Client: Which surface of the target, a bacterial nucleotidyltransferase domain-containing protein, does my nanobody cover?

Target: MTIKRLVLEKGKLVFEKFGIRKVILFGSVADNLCHERSDLDILVMPLSNDKYWEFRHELEEALDVPIDLYTKNDDPVIVKKILSRGETLYEI

Starting nanobody: QVQLQESGGGLVQAGGSLRLSCAASGNTFSLHDRGWYRQAPGKEREFVAAINRRGGTYYADSVKGRFTISRDNAKNTVYLQMNSLKPEDTAVYYCASSRTRYWGQGTQVTVSS

Predicted starting complex, target first:
Amino acid sequence: MTIKRLVLEKGKLVFEKFGIRKVILFGSVADNLCHERSDLDILVMPLSNDKYWEFRHELEEALDVPIDLYTKNDDPVIVKKILSRGETLYEI
Amino acid sequence: QVQLQESGGGLVQAGGSLRLSCAASGNTFSLHDRGWYRQAPGKEREFVAAINRRGGTYYADSVKGRFTISRDNAKNTVYLQMNSLKPEDTAVYYCASSRTRYWGQGTQVTVSS
Repeated sequence: MTIKRLVLEKGKLVFEKFGIRKVILFGSVADNLCHERSDLDILVMPLSNDKYWEFRHELEEALDVPIDLYTKNDDPVIVKKILSRGETLYEI
Repeated sequence: QVQLQESGGGLVQAGGSLRLSCAASGNTFSLHDRGWYRQAPGKEREFVAAINRRGGTYYADSVKGRFTISRDNAKNTVYLQMNSLKPEDTAVYYCASSRTRYWGQGTQVTVSS
């Protein structure tokens, strides 16, 4: 089972609950090049500011792996790179 | 283990300002996102603000434009600058990290009219 399949199977209900329409994985964990202490780099959108902390907590519990969560609030240059280079795992 | 220690609360008049601090010690390399919650008597704990390790910020609508979260990574400290305080901001303020479930004692903020 790939990390991508894990995220889809374990994360789907959380994405639905919070109205997430797009999920992009990137970085070393997404490429299966991770080390023990690597976080899963994940971009989601949309996510309202007041739901940020609740969403990240619920997603980390569902996946049972550490995440490094990115949103539209991050540096636009970084977000643009993720959108162009990352793997879209979930989009509705 | 990570220890989070809040400070900077107090009594202030409406329209005034306070700056809260949250110092982290211990195994701090596991810290990522830092944030603030508050809880007023008889109410559920409420999200206030968060900052990710890249400097991205998130605010509850009720504090946006009045509160500013910032971080000093060299000191492992997060700040909440609270301006234009209202009586509705009266609460115990707790800091938190995405990797820890520890809630300190909190710091009381009381805003008098």

Consultant: It covers a helix bearing target Y52, W53 and R56, the strand around D68, and loops carrying D39 and D74. Numbering is sequential along each chain, with no antibody scheme. All structures and binding effects here come from computation, not measurement.

Client: Is L31S, in CDR1, predicted to improve or worsen binding?

Consultant: It is predicted to improve it, so S31 is carried forward. Neither side chain holds a target contact, and binder S98 loosens against target R56, so the contacts don't explain the gain.

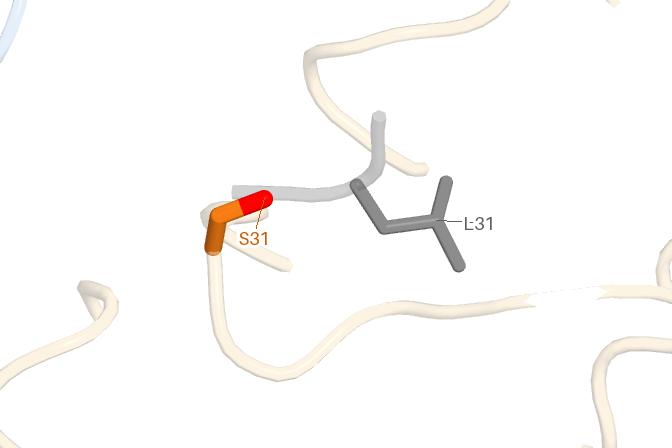
L31S, with no target residue near enough to draw; close-ups show old side chains gray, new ones orange and target residues blue. Throughout, dashed lines are the polar contacts of just the one model drawn; only those that persist from model to model count as bonds in the text.

Client: Up, down or flat for N52K+R53M+Y58L+A96G?

Consultant: Far down in the prediction, with a shifted pose. In CDR2, K52 gains a salt bridge to target D74, but M53 gives up those to D39 and D68, and L58 loses the hydrogen bond to T71. In CDR3, G96 no longer rests on target W53. The blame can't be assigned to one mutation.

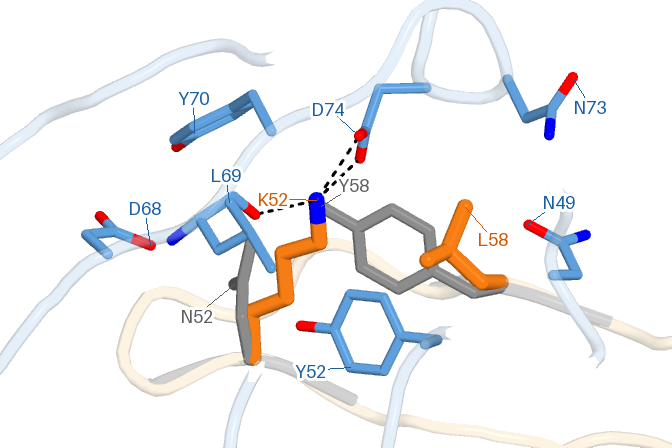
Y58L and N52K, with target Y52, L69, N73 and D74.

Client: Does Y58E+Y59F+A96S+S97R match, exceed or fall short of the best design so far?

Consultant: It is predicted to fall short, in a different pose. Binder Y58 lies against target N49, Y52, T71 and N73, whereas E58 meets only W53. F59 and S96 hold no contacts, and R97 only grazes the target. Losing the aromatic ring may matter, though it isn't isolated here.

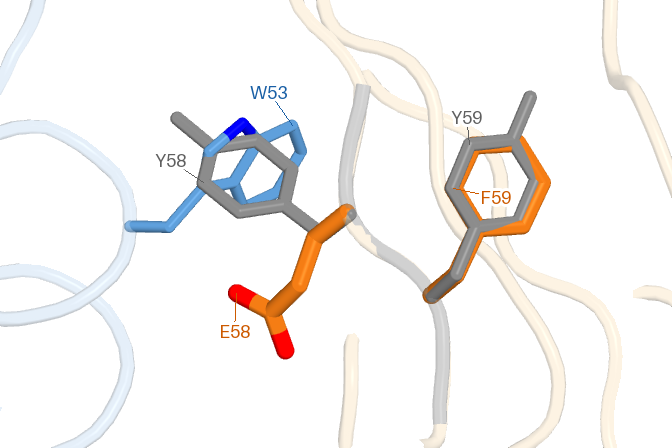
Y58E and Y59F, with target W53.

Client: How would you classify R53H?

Consultant: As affinity-reducing, by prediction. Binder R53 forms salt bridges with target D39 and D68 and hydrogen-bonds to the I67 backbone. Histidine, shorter and mostly uncharged, keeps only packing and a hydrogen bond with D68, which suggests that reach and charge both count.

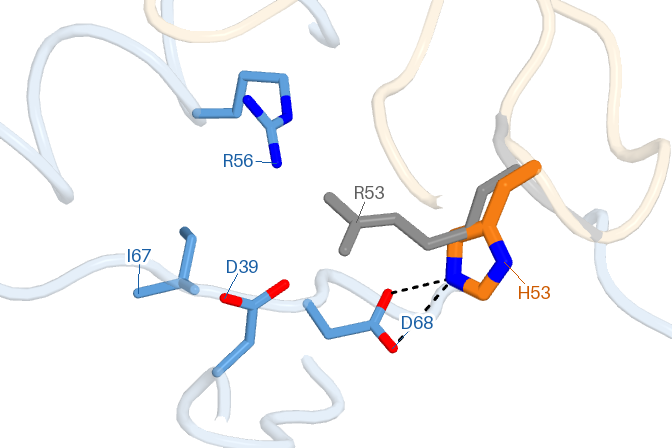
R53H, with target D39, R56, I67 and D68.

Client: Is D33V+R34L+R53K+R54Y expected to enhance or reduce affinity?

Consultant: It is expected to reduce it greatly, and no reliable pose emerges. The mutant removes binder D33, which hydrogen-bonds to target Y52 and pairs with R56, along with both CDR2 arginines facing the target's aspartates. Several polar links go at once, so their costs can't be separated.

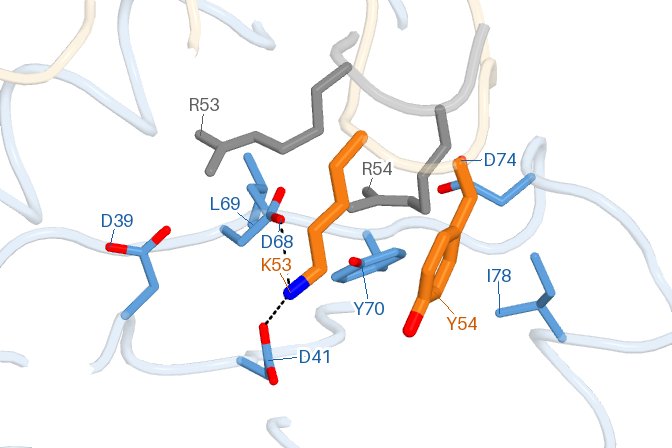
R53K and R54Y, with target D39, D68, Y70 and D74.

Client: Would Y59H be expected to raise or lower binding?

Consultant: Most likely neither, so the tyrosine stays. At this CDR2 position it only brushes target N49, and histidine brushes N49 and D50, so little is gained or lost.

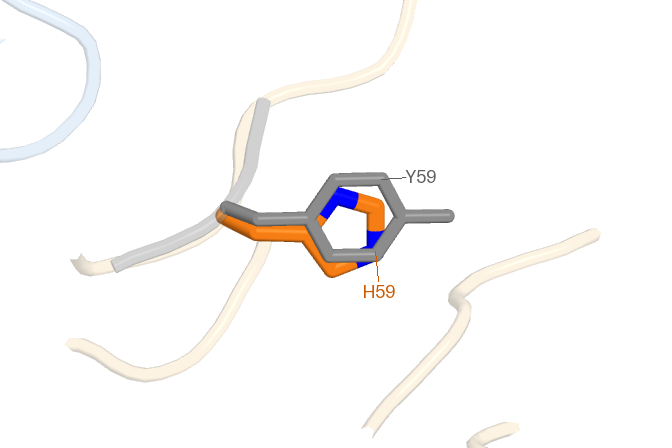
Y59H, with no target residue near enough to draw.

Client: Does R34M improve or worsen predicted binding?

Consultant: The prediction is an improvement, and M34 joins S31 in the best design so far. Both arginine and methionine barely reach target W53, so contacts offer no explanation. An uncharged side chain may simply sit better at the base of CDR1.

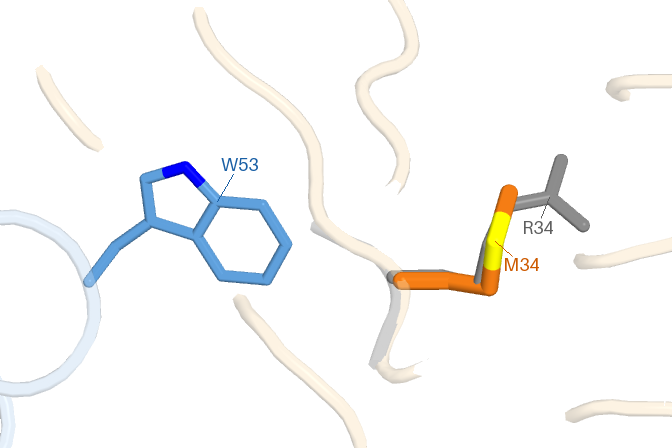
R34M, with target W53.

Client: Up, down or flat for R54S?

Consultant: Sharply down as computed, with no dependable pose. Binder R54 bridges target D68 and D74, hydrogen-bonds to the L69 backbone and lies against Y70. A short, neutral serine presumably can do little of that.

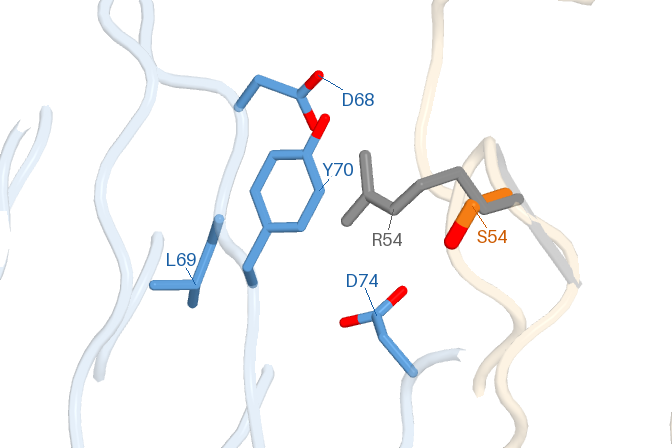
R54S, with target D68, L69, Y70 and D74.

Client: How does R53Y compare with the best design so far?

Consultant: It is predicted to fall far short, and can't be placed with confidence. Tyrosine has no charge to offer target D39 and D68. Together with the histidine result, this suggests that a ring is a poor substitute for arginine here.

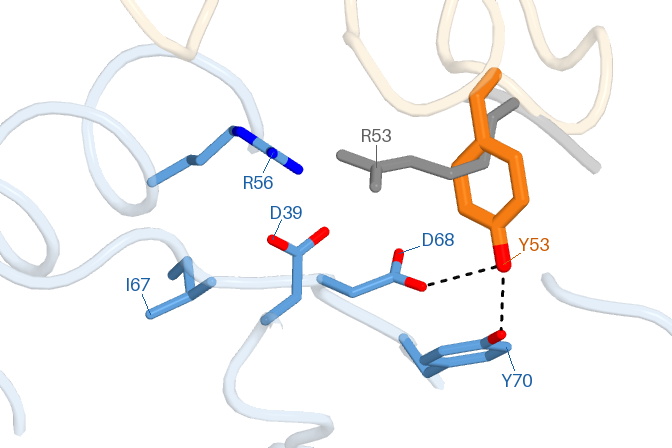
R53Y, with target D39, R56, D68 and Y70.

Client: Is R99W enhancing, reducing or neutral?

Consultant: Neutral in the prediction, and R99 is kept. This CDR3 arginine forms a salt bridge with target D39, while tryptophan makes no lasting contact. The bridge seems dispensable, perhaps because binder R53 also pairs with D39.

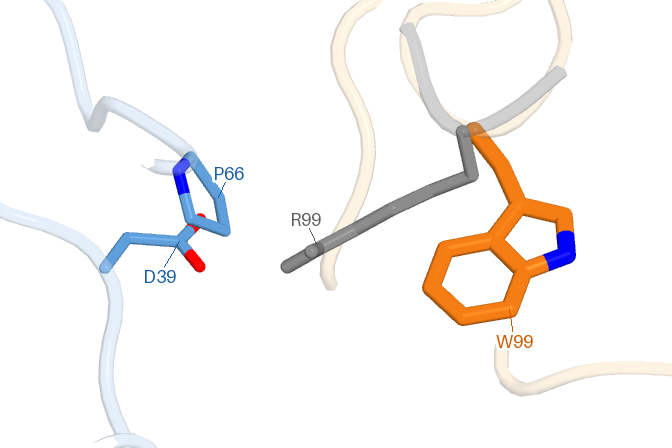
R99W, with target D39 and P66.

Client: What is expected of Y58W?

Consultant: A large expected drop in affinity. Tryptophan still covers target N49 and Y52 and hydrogen-bonds to the N49 backbone, but leaves T71 and N73. The pose shifts, and binder D33 loses its hydrogen bond to target Y52. The bigger ring apparently doesn't fit the tyrosine's place.

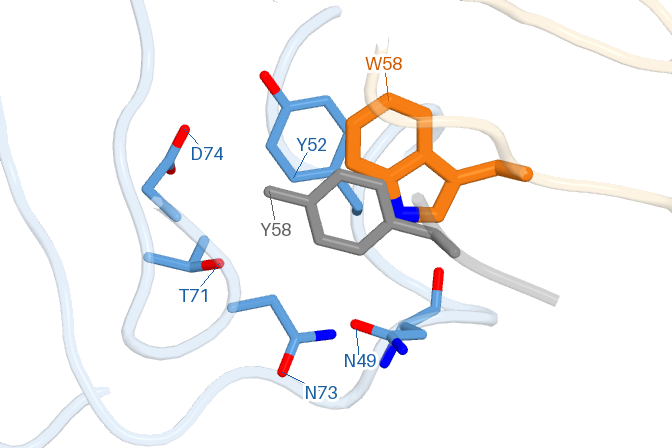
Y58W, with target N49, Y52, T71 and N73.

Client: Is Y58M predicted to raise or lower binding?

Consultant: It is predicted to lower it a great deal. Methionine also packs against target N49 and Y52, but has no hydroxyl for T71, and binder T57 loses its backbone hydrogen bond to target N73. Hydrophobic bulk alone seems insufficient.

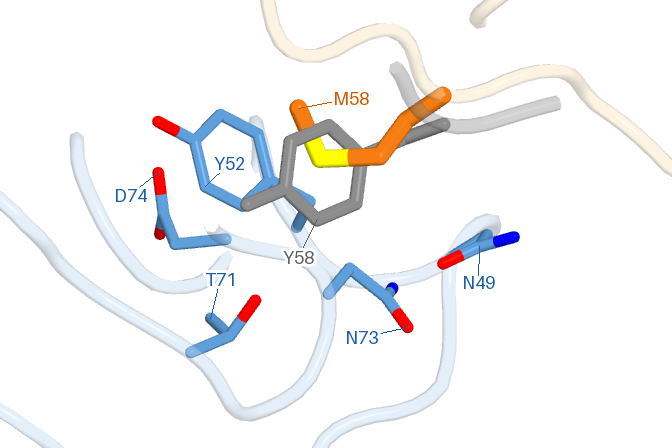
Y58M, with target N49, Y52, T71 and N73.

Client: Does Y58S improve or worsen modelled binding?

Consultant: It is predicted to worsen it severely, leaving no trustworthy pose. Serine has a hydroxyl, but probably on too short a side chain to reach target T71 or cover Y52.

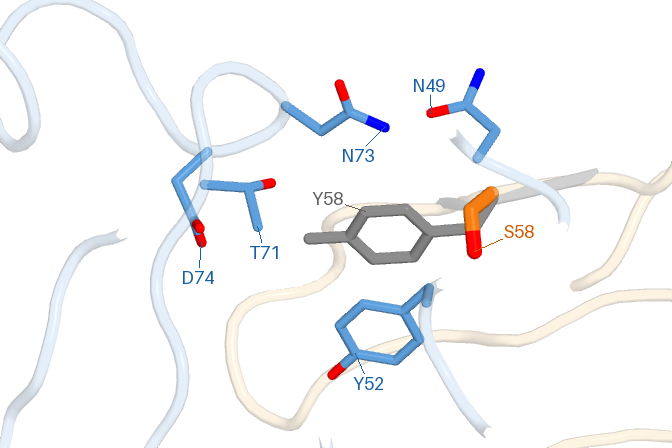
Y58S, with target N49, Y52, T71 and N73.

Client: Up, down or flat for R54K?

Consultant: Far down as modelled, again without a reliable pose. Lysine keeps the positive charge, so charge alone seems not to be enough. Arginine's broad, flat tip can donate hydrogen bonds in several directions, which probably lets it hold target D68, D74 and the L69 backbone together.

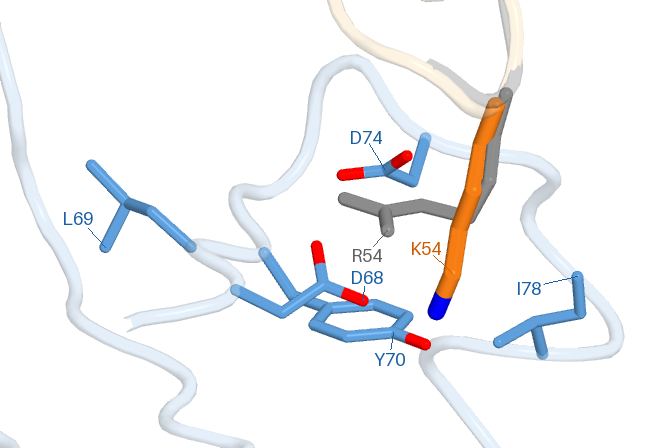
R54K, with target D68, L69, Y70 and D74.

Client: Does G35S match, exceed or fall short of the best design so far?

Consultant: It falls short in the prediction. This CDR1 glycine scarcely touches target W53, while serine presses against it. The pose shifts, binder D33 loses its hydrogen bond to target Y52, and framework Y37 trades packing on W53 for a hydrogen bond. Glycine may leave room that the target's ring needs.

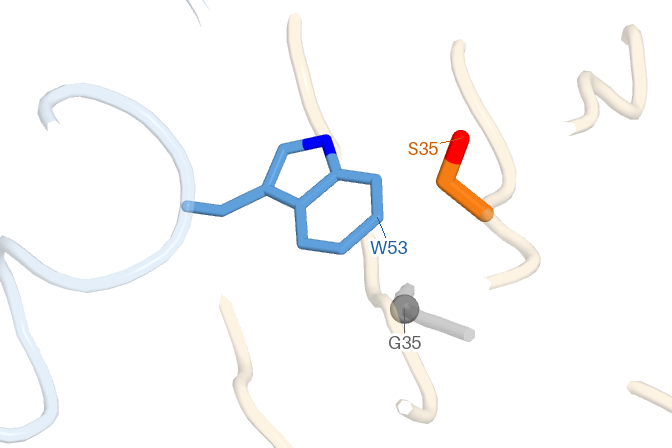
G35S, with target W53.

Client: How would you classify S98D?

Consultant: As predicted to reduce affinity. This CDR3 serine only skims target W53, R56 and E60, whereas aspartate packs against the first two and forms a salt bridge with R56. Those contacts don't explain the loss, though partly burying a charge near E60 could be costly.

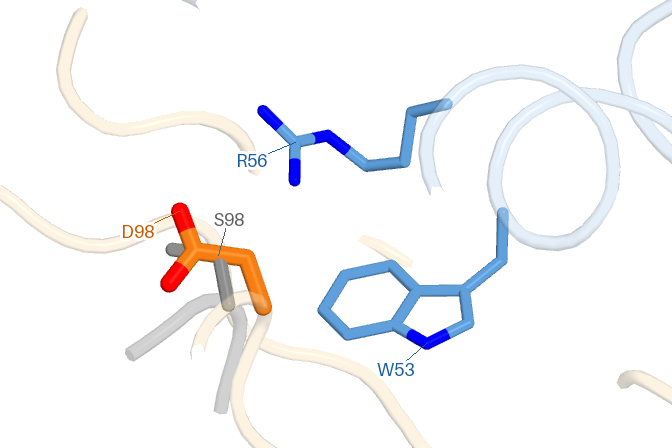
S98D, with target W53 and R56.

Client: Is Y58T expected to enhance or reduce affinity?

Consultant: A steep reduction is expected, with no convincing pose. Like serine, threonine offers a hydroxyl without the ring that seems needed to cover target Y52 and carry that hydroxyl to T71.

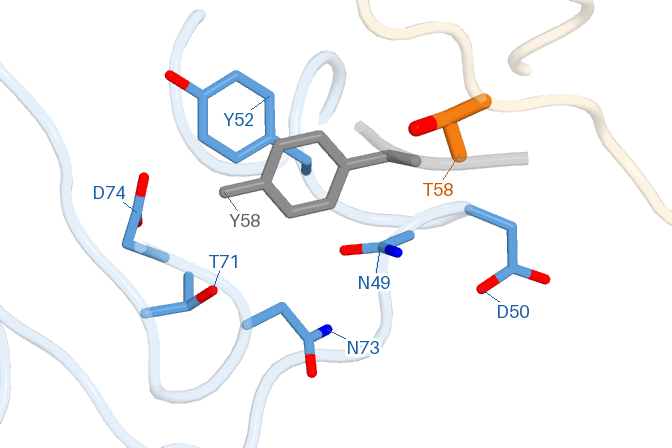
Y58T, with target N49, Y52, T71 and N73.

Client: Would T28N+H32R+Y59W+R101S be expected to raise or lower binding?

Consultant: It is expected to raise it, and all four mutations are kept. W59 settles against target N49, which tyrosine only grazed, and its backbone hydrogen-bonds to that of D50. N28 and R32 in CDR1 and S101 in CDR3 hold no target contacts. Meanwhile binder D33 trades its salt bridge with target R56 for packing, and binder D61 comes near the like-charged target D50. W59 is a plausible contributor, but no mutant isolates it.

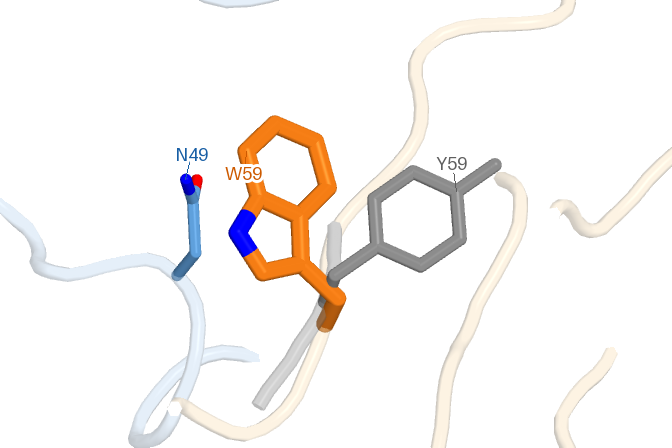
Y59W, with target N49.

Client: Which design is best overall?

Consultant: The one carrying T28N+L31S+H32R+R34M+Y59W+R101S. It is predicted to bind far better than the start, with a confidently modelled interface.

Final nanobody: QVQLQESGGGLVQAGGSLRLSCAASGNNFSSRDMGWYRQAPGKEREFVAAINRRGGTYWADSVKGRFTISRDNAKNTVYLQMNSLKPEDTAVYYCASSRTSYWGQGTQVTVSS

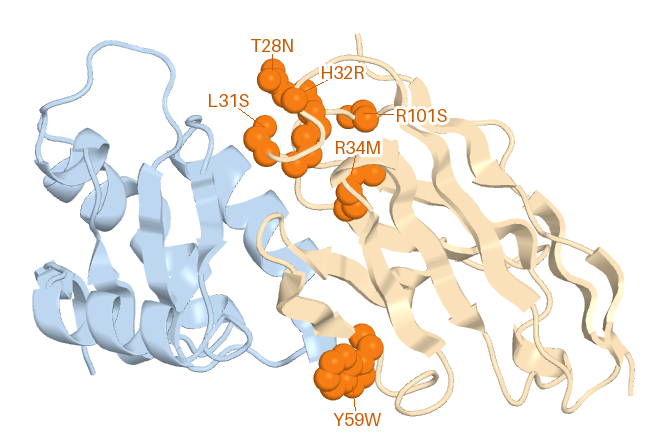
The final complex, with the target pale blue, the binder pale orange and side chains that differ from the start as orange spheres.

Client: What does this target want from a binder?

Consultant: The predictions favor three CDR2 side chains above all: arginine at 53 for target D39 and D68, arginine at 54 for D68 and D74, and tyrosine at 58, spanning N49, Y52, T71 and N73. Every replacement tried there fares worse, even lysine at 54 and tryptophan at 58.

Around target Y52 and W53, the best model keeps binder D33, Y37, F47 and A50, though none is tested alone, and glycine is preferred to serine at 35. Gains come with changes around this core: serine at 31, methionine at 34, and the group including tryptophan at 59. Binder R99 appears replaceable. The predictions argue against crowding target W53, placing aspartate at binder 98, and assuming that an extra salt bridge means a better design.